# Mutating a nanobody against a TusA-related sulfurtransferase

The target is a TusA-related sulfurtransferase from Eubacteriales: MIQRRMTLDHPIGLHDVRKVVERIKNIGEGEELVIQMSSQDSFRAEGIFSVLDKKDYQWTAKGGHDGNDYYIVARKR

The starting nanobody, numbered sequentially along its chain: QVQLQESGGGLVQAGGSLRLSCAASAANVRFDAMGWYRQAPGKERAAAAAAFDNGSTWAADSVKGRFTISRDNAKNTVYLQMNSLKPEDTAVYYCAAVASSRLPGVYWGQGTQVTVSS

Modelled complex:
Amino acid sequence: MIQRRMTLDHPIGLHDVRKVVERIKNIGEGEELVIQMSSQDSFRAEGIFSVLDKKDYQWTAKGGHDGNDYYIVARKR
Amino acid sequence: QVQLQESGGGLVQAGGSLRLSCAASAANVRFDAMGWYRQAPGKERAAAAAAFDNGSTWAADSVKGRFTISRDNAKNTVYLQMNSLKPEDTAVYYCAAVASSRLPGVYWGQGTQVTVSS
């Protein structure tokens, strides 16, 4: 599994959803997109989850080791 | 279907404590994250604390050292222990949860009022 990474700056908003939409176009079979952001944005990521679902990508959400970072890991379903 | 039910809100004097609970009514759903947002009058809803399924937690700077979040994964329940409460903590507190495997989505409770009087 090849991981591709991107980082979103706090605060996340609609422009970040568009960044994810563009980035995920380049994520193919055998690859994952790891989206890193601040944990304070964890439940503000609803728009990101929605576009991943609409594009038929499966995703999980994870806290980082110290709890300050939040990760969404997505791959093509 | 996933439903979140908050409890434990109310009226308390400054310096006091409250413990909020939020139980998810979904069997066999594992939540990647559970947490609390709050909305004070005239303000945007802001994240207060989050607990992740790996055991890590996060809390906003404004509540660090006063609020402690914890989870009971067997009960799909998240708790917020709120100590040293201040009038600026007055808000509606919303429970939220994220599930990614079974019933994927973000789920919200209806909110519970916390009022801290001076």

All structures and binding effects here are model predictions, and experiments might show something different.

## Round 1: Gly35

Mutating the binder's glycine 35 to arginine sharply decreases predicted affinity. This CDR1 glycine only grazes the target's Phe43, and with arginine the model finds no reliable binding position. A long, charged side chain probably has no room beside that ring.

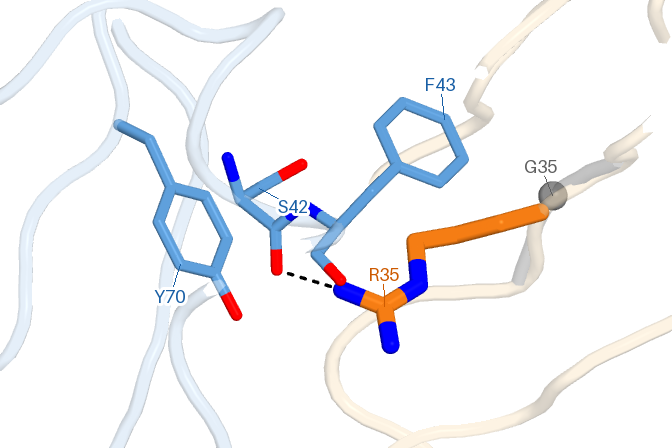
Glycine 35 to arginine near target Ser42, Phe43 and Tyr70, with the old side chain gray, the new one orange and target residues blue. Throughout, dashed lines are the polar contacts of just the one model drawn; the text counts only contacts that most of the models share.

## Round 2: Ala97

With alanine 97 to proline in CDR3, the nanobody is far less likely to bind, by the model. Alanine makes only slight contact with target Phe43, yet the mutant cannot be placed with confidence. Proline may distort the backbone leading into the loop.

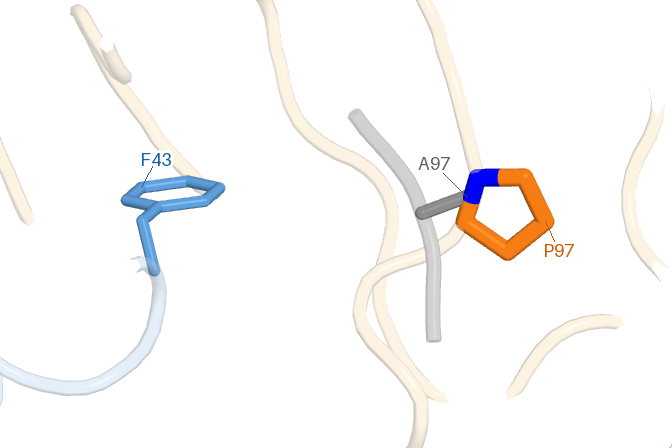
Alanine 97 to proline beside target Phe43.

## Round 3: Phe52

Changing phenylalanine 52 to leucine makes the modelled interaction much weaker. The CDR2 ring rests against target Ser39, Gly63 and Tyr70, whereas leucine gives no dependable complex. Hydrophobicity alone seems insufficient here.

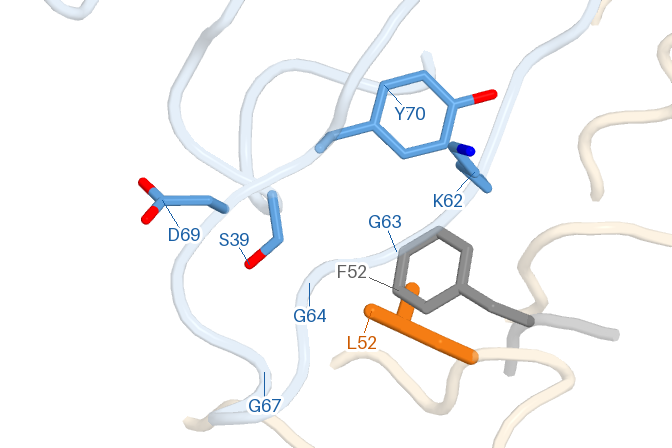
Phenylalanine 52 to leucine, with target residues including Ser39, Gly63 and Tyr70.

## Round 4: Phe52

For phenylalanine 52 to serine, the predicted effect is strongly negative. The binding position is again uncertain, probably because a small hydroxyl side chain cannot cover the surface from target Ser39 to Tyr70.

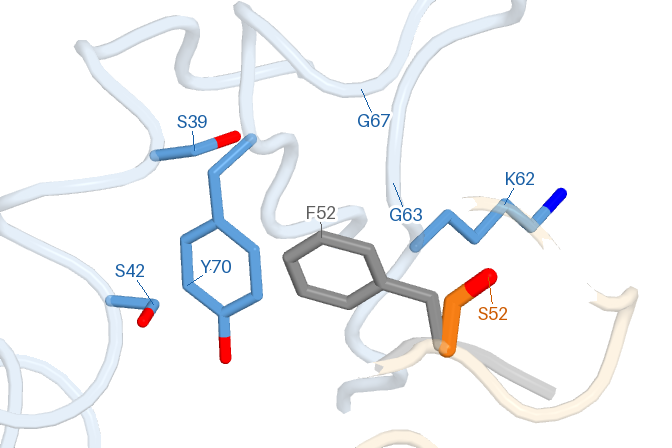
Phenylalanine 52 to serine, laid onto the baseline's pose near target Ser39, Gly63 and Tyr70.

## Round 5: Asn54

Asparagine 54 to aspartate, in CDR2, is predicted to destabilize the complex severely. Asparagine hydrogen-bonds to the backbone of target Gly63, while the mutant has no convincing placement. Aspartate keeps the shape but trades a hydrogen-bond donor for a negative charge, which may suit backbone carbonyls poorly.

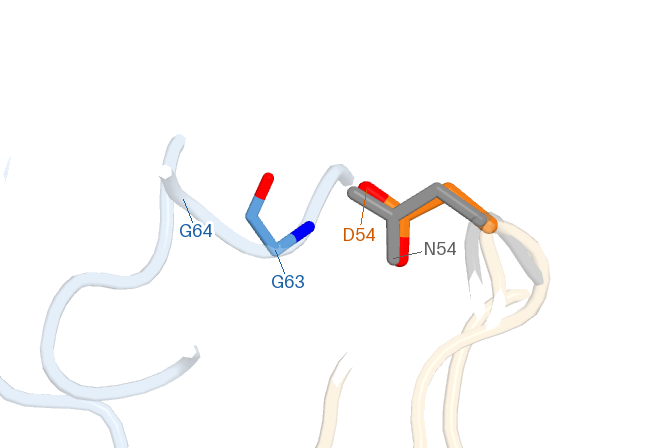
Asparagine 54 to aspartate beside target Gly63 and Gly64.

## Round 6: Phe52

Predicted affinity falls steeply with phenylalanine 52 to asparagine, and no trustworthy complex emerges. Together with leucine and serine, this suggests that target Ser39, Gly63 and Tyr70 call for a broad aromatic face.

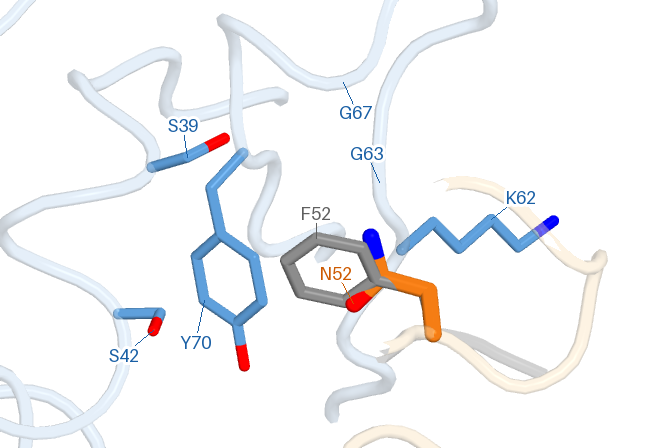
Phenylalanine 52 to asparagine near target Ser39, Gly63 and Tyr70.

## Round 7: Gly35

Glycine 35 to aspartate leaves the nanobody much less likely to bind, by the model. As with arginine, light contact with target Phe43 gives way to an uncertain placement. Since both charges fare badly, crowding or charge burial is a likelier cause than the sign of the charge.

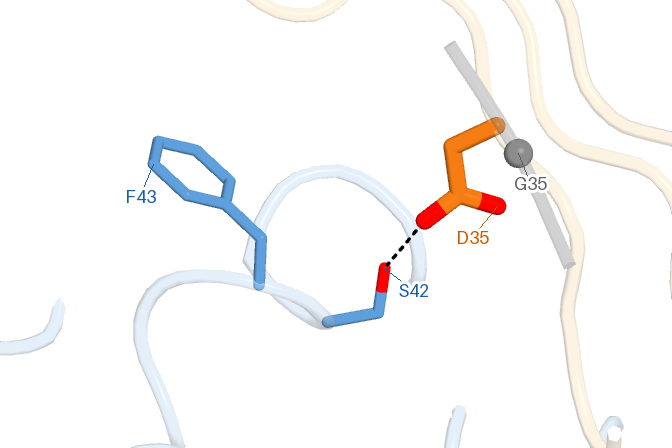
Glycine 35 to aspartate beside target Ser42 and Phe43.

## Round 8: Asp32

With aspartate 32 to serine in CDR1, predicted affinity increases. Aspartate touches target Ala61 and hydrogen-bonds to its backbone. Serine still touches Ala61 but instead bonds to and rests against target Tyr70, so a small, neutral hydroxyl appears to fit better.

Elsewhere, binder Ser101 meets target Thr60, while binder Ala33, Trp58 and Val106 lose contact with target Phe43, Ser39 and Phe49, respectively. The Ser32 design becomes the baseline.

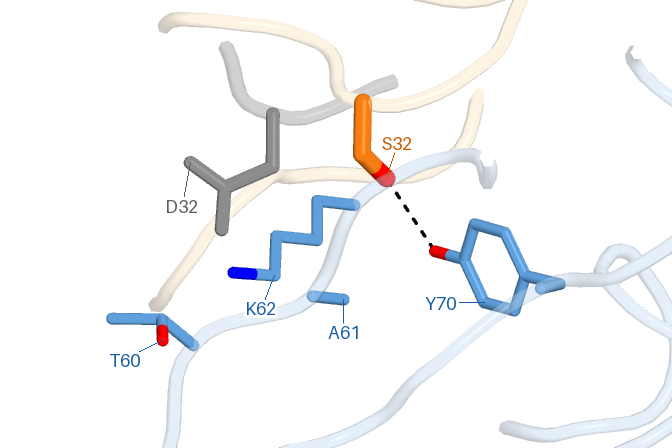
Aspartate 32 to serine among target Thr60, Ala61, Lys62 and Tyr70.

## Round 9: Ala96

The modelled interaction gets weaker with alanine 96 to tryptophan in CDR3. Alanine lies against target Phe43, and tryptophan also reaches Ser42, but the nanobody shifts. Binder Arg45 gains contacts with target Phe43 and Arg44, while binder Ser32 trades its hold on target Tyr70 for a bond to the Ala61 backbone. The shift may cost more than the ring adds, and Ala96 stays.

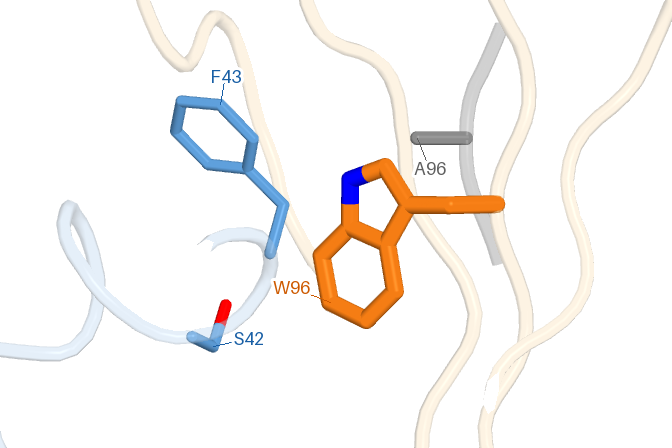
Alanine 96 to tryptophan beside target Ser42 and Phe43.

## Round 10: Asn54

Asparagine 54 to threonine is predicted to stabilize the complex. In the baseline, asparagine hydrogen-bonds to the backbone of target Gly63 and Gly64. Threonine keeps the Gly64 bond and nestles against Gly63, Gly64 and His65. Unlike aspartate, it remains a neutral donor, and its methyl group may improve the fit.

Binder Asp53 now touches target Lys62, and binder Ser56 touches target His65 and Asp66, although binder Phe52 leaves target Gly67. Thr54 joins Ser32 in the baseline.

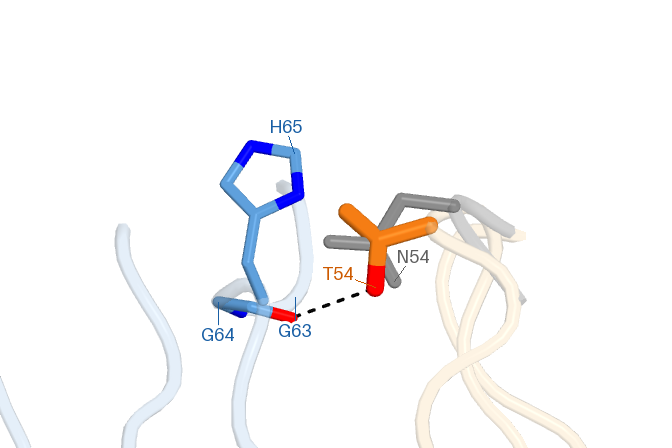
Asparagine 54 to threonine against target Gly63, Gly64 and His65.

## Round 11: Ser100

Serine 100 to leucine in CDR3 leaves predicted affinity essentially unchanged. Serine forms a backbone-to-backbone hydrogen bond with target Ala61, whereas leucine only brushes Trp59, Thr60 and Ala61. Binder Trp58 regains target Ser39, perhaps offsetting the loss. The baseline keeps serine.

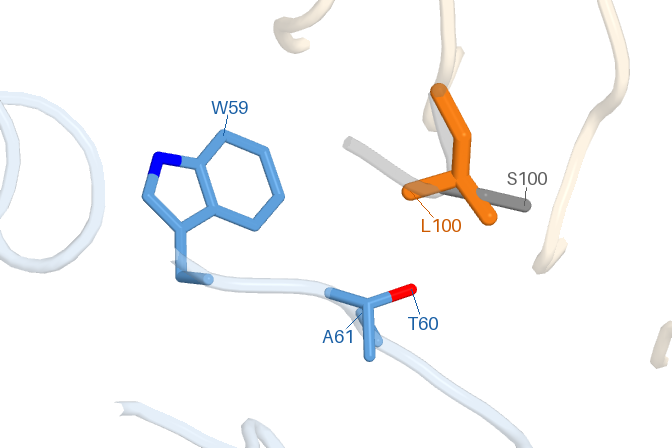
Serine 100 to leucine near target Trp59, Thr60 and Ala61.

## Round 12: Ser32

The predicted effect of serine 32 to proline is large and negative. Proline still touches target Ala61 but loses Tyr70, having no hydroxyl to bond with it. Binder Asp53 and Thr54 also lose their bonds to the target's Gly63 and Gly64 backbone. New contacts from binder Trp58 and Val98 apparently cannot compensate.

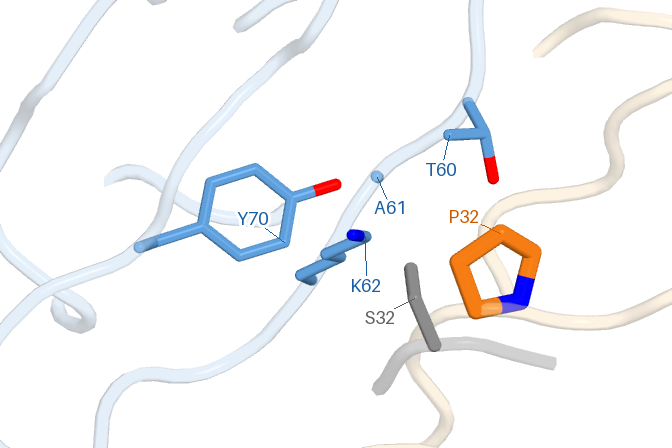
Serine 32 to proline among target Thr60, Ala61, Lys62 and Tyr70.

## Round 13: Ala96

Alanine 96 to lysine is predicted to destabilize the complex greatly. Alanine sits against target Phe43, and with lysine the model cannot settle on a binding position. Burying a charge against this ring is probably costly.

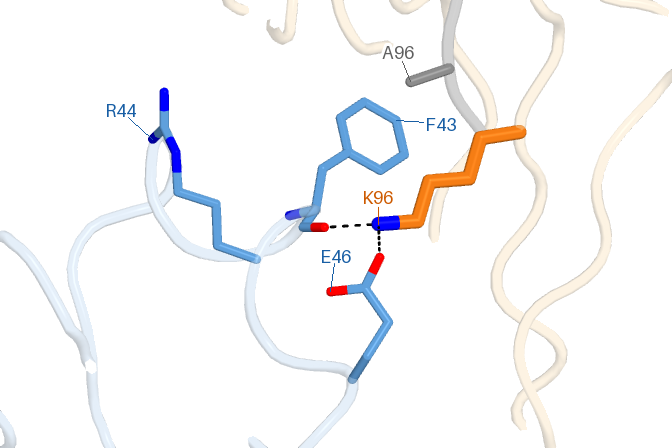
Alanine 96 to lysine near target Phe43, Arg44 and Glu46.

## Round 14: Arg102

After arginine 102 to glutamate in CDR3, the nanobody is far less likely to bind, by the model. Arginine only skims target Trp59, glutamate makes no consistent target contact, and binder Phe52 regains target Gly67. These small differences do not explain so large an effect.

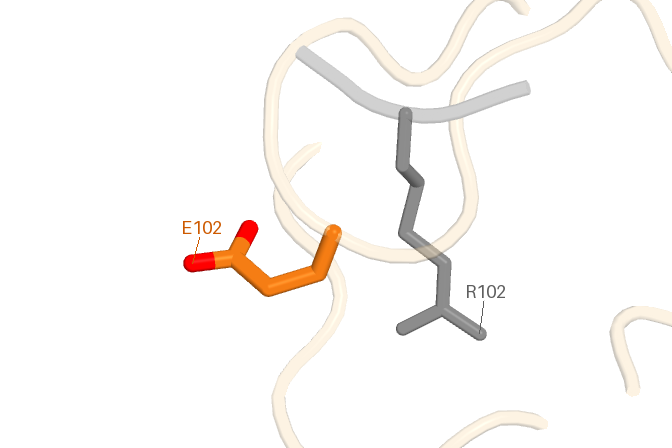
Arginine 102 to glutamate, with the old binder laid onto the new pose and no target residue close enough to draw.

## Round 15: Ala96

Alanine 96 to tryptophan, now on the baseline containing Thr54, has a roughly neutral predicted effect. Either residue contacts target Phe43. Binder Ala47 gains that ring and binder Phe52 gains target Gly67, but binder Ala50 and Val98 lose Phe43, and binder Tyr37 loses its bond to the target's Gln40 backbone. Tryptophan seems merely to redistribute contacts, helping on neither background, so alanine remains.

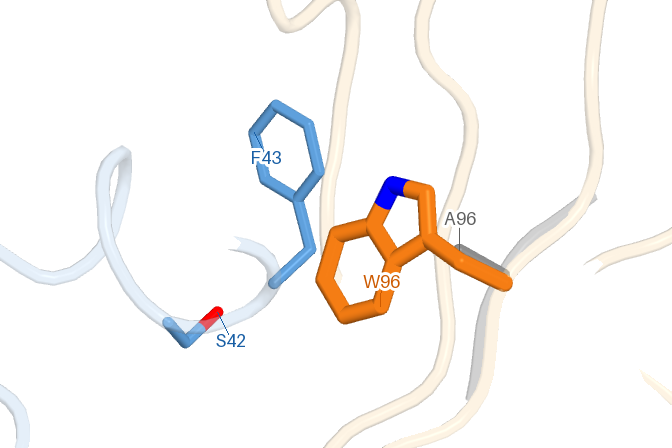
Alanine 96 to tryptophan next to target Ser42 and Phe43.

## Round 16: Val98

Valine 98 to alanine in CDR3 makes the modelled interaction stronger. Valine touches target Phe43 and Phe49, and alanine only Phe43, but binder Phe52 gains target Gly67 and binder Trp58 gains target Ser39. The smaller side chain may let CDR2 settle closer. Ala98 enters the baseline.

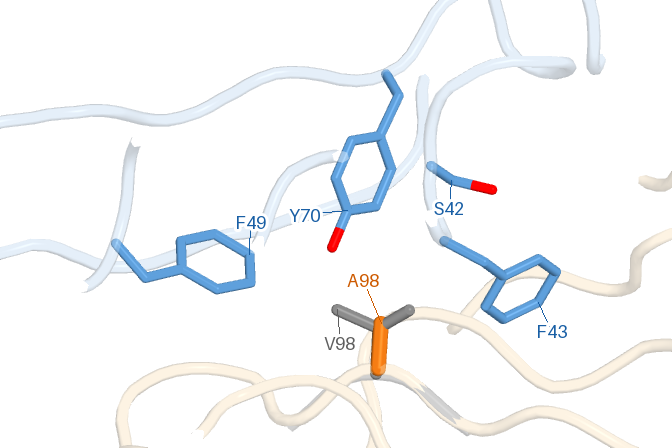
Valine 98 to alanine among target Ser42, Phe43, Phe49 and Tyr70.

## Round 17: Pro104

Predicted affinity decreases with proline 104 to lysine in CDR3. Proline lightly touches target Glu46 and Phe49, but lysine forms no lasting contact, even with the oppositely charged Glu46. Binder Leu103 loses target Phe49 and Asp53, and binder Arg102 approaches the like-charged target Arg77. Proline probably holds the loop in a useful shape.

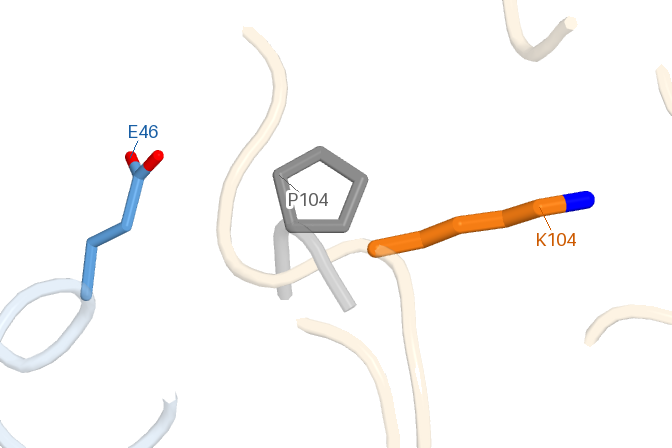
Proline 104 to lysine near target Glu46.

## Round 18: Leu103

Leucine 103 to glycine in CDR3 has a negative predicted effect. Leucine leans on the target's helical Phe49 and Asp53, while glycine only grazes Asp53 and Trp59. Removing the side chain likely exposes Phe49 and loosens the loop, and the mutation is not kept.

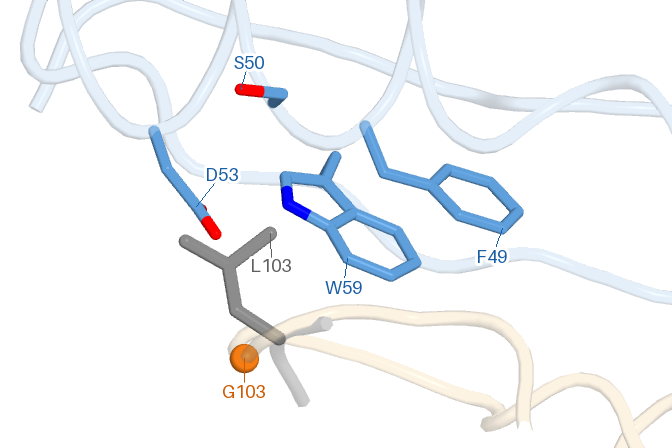
Leucine 103 to glycine near target Phe49, Ser50, Asp53 and Trp59.

## The resulting design

The best design is the round 16 baseline, combining aspartate 32 to serine, asparagine 54 to threonine and valine 98 to alanine. Its interface is modelled with confidence, and it is predicted to bind far better than the starting nanobody.

Its sequence is: QVQLQESGGGLVQAGGSLRLSCAASAANVRFSAMGWYRQAPGKERAAAAAAFDTGSTWAADSVKGRFTISRDNAKNTVYLQMNSLKPEDTAVYYCAAAASSRLPGVYWGQGTQVTVSS

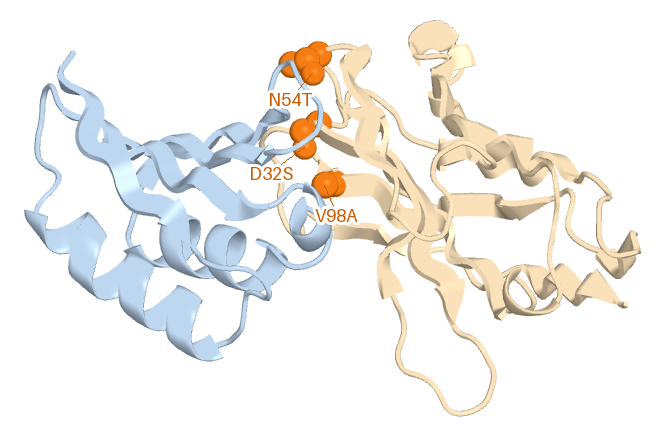
The final complex, with the target pale blue, the binder pale orange and side chains that differ from the start as orange spheres.

## What the predictions favor

Target Phe43 is the center of the modelled interface. The binder surrounds it with alanines 33, 50, 96 and 98, plus Tyr37, Val106 and Trp108. The predictions favor small, uncharged residues at binder positions 35, 96 and 98. Nearby, Leu103 covers target Phe49, apparently supported by Pro104.

Around the target's Gly63 to Gly67 stretch and Tyr70, the predictions favor an aromatic ring at binder position 52 and small hydroxyl side chains at 32 and 54. Ser32 bonds to target Tyr70, while Asp53, Thr54 and Ser56 bond to the target's backbone.

They disfavor charges at binder positions 35 and 96, aspartate at 54, proline at 32 or 97, and loss of the Phe52 ring or Leu103 side chain. They also favor keeping Arg102 over glutamate, for reasons its contacts do not reveal.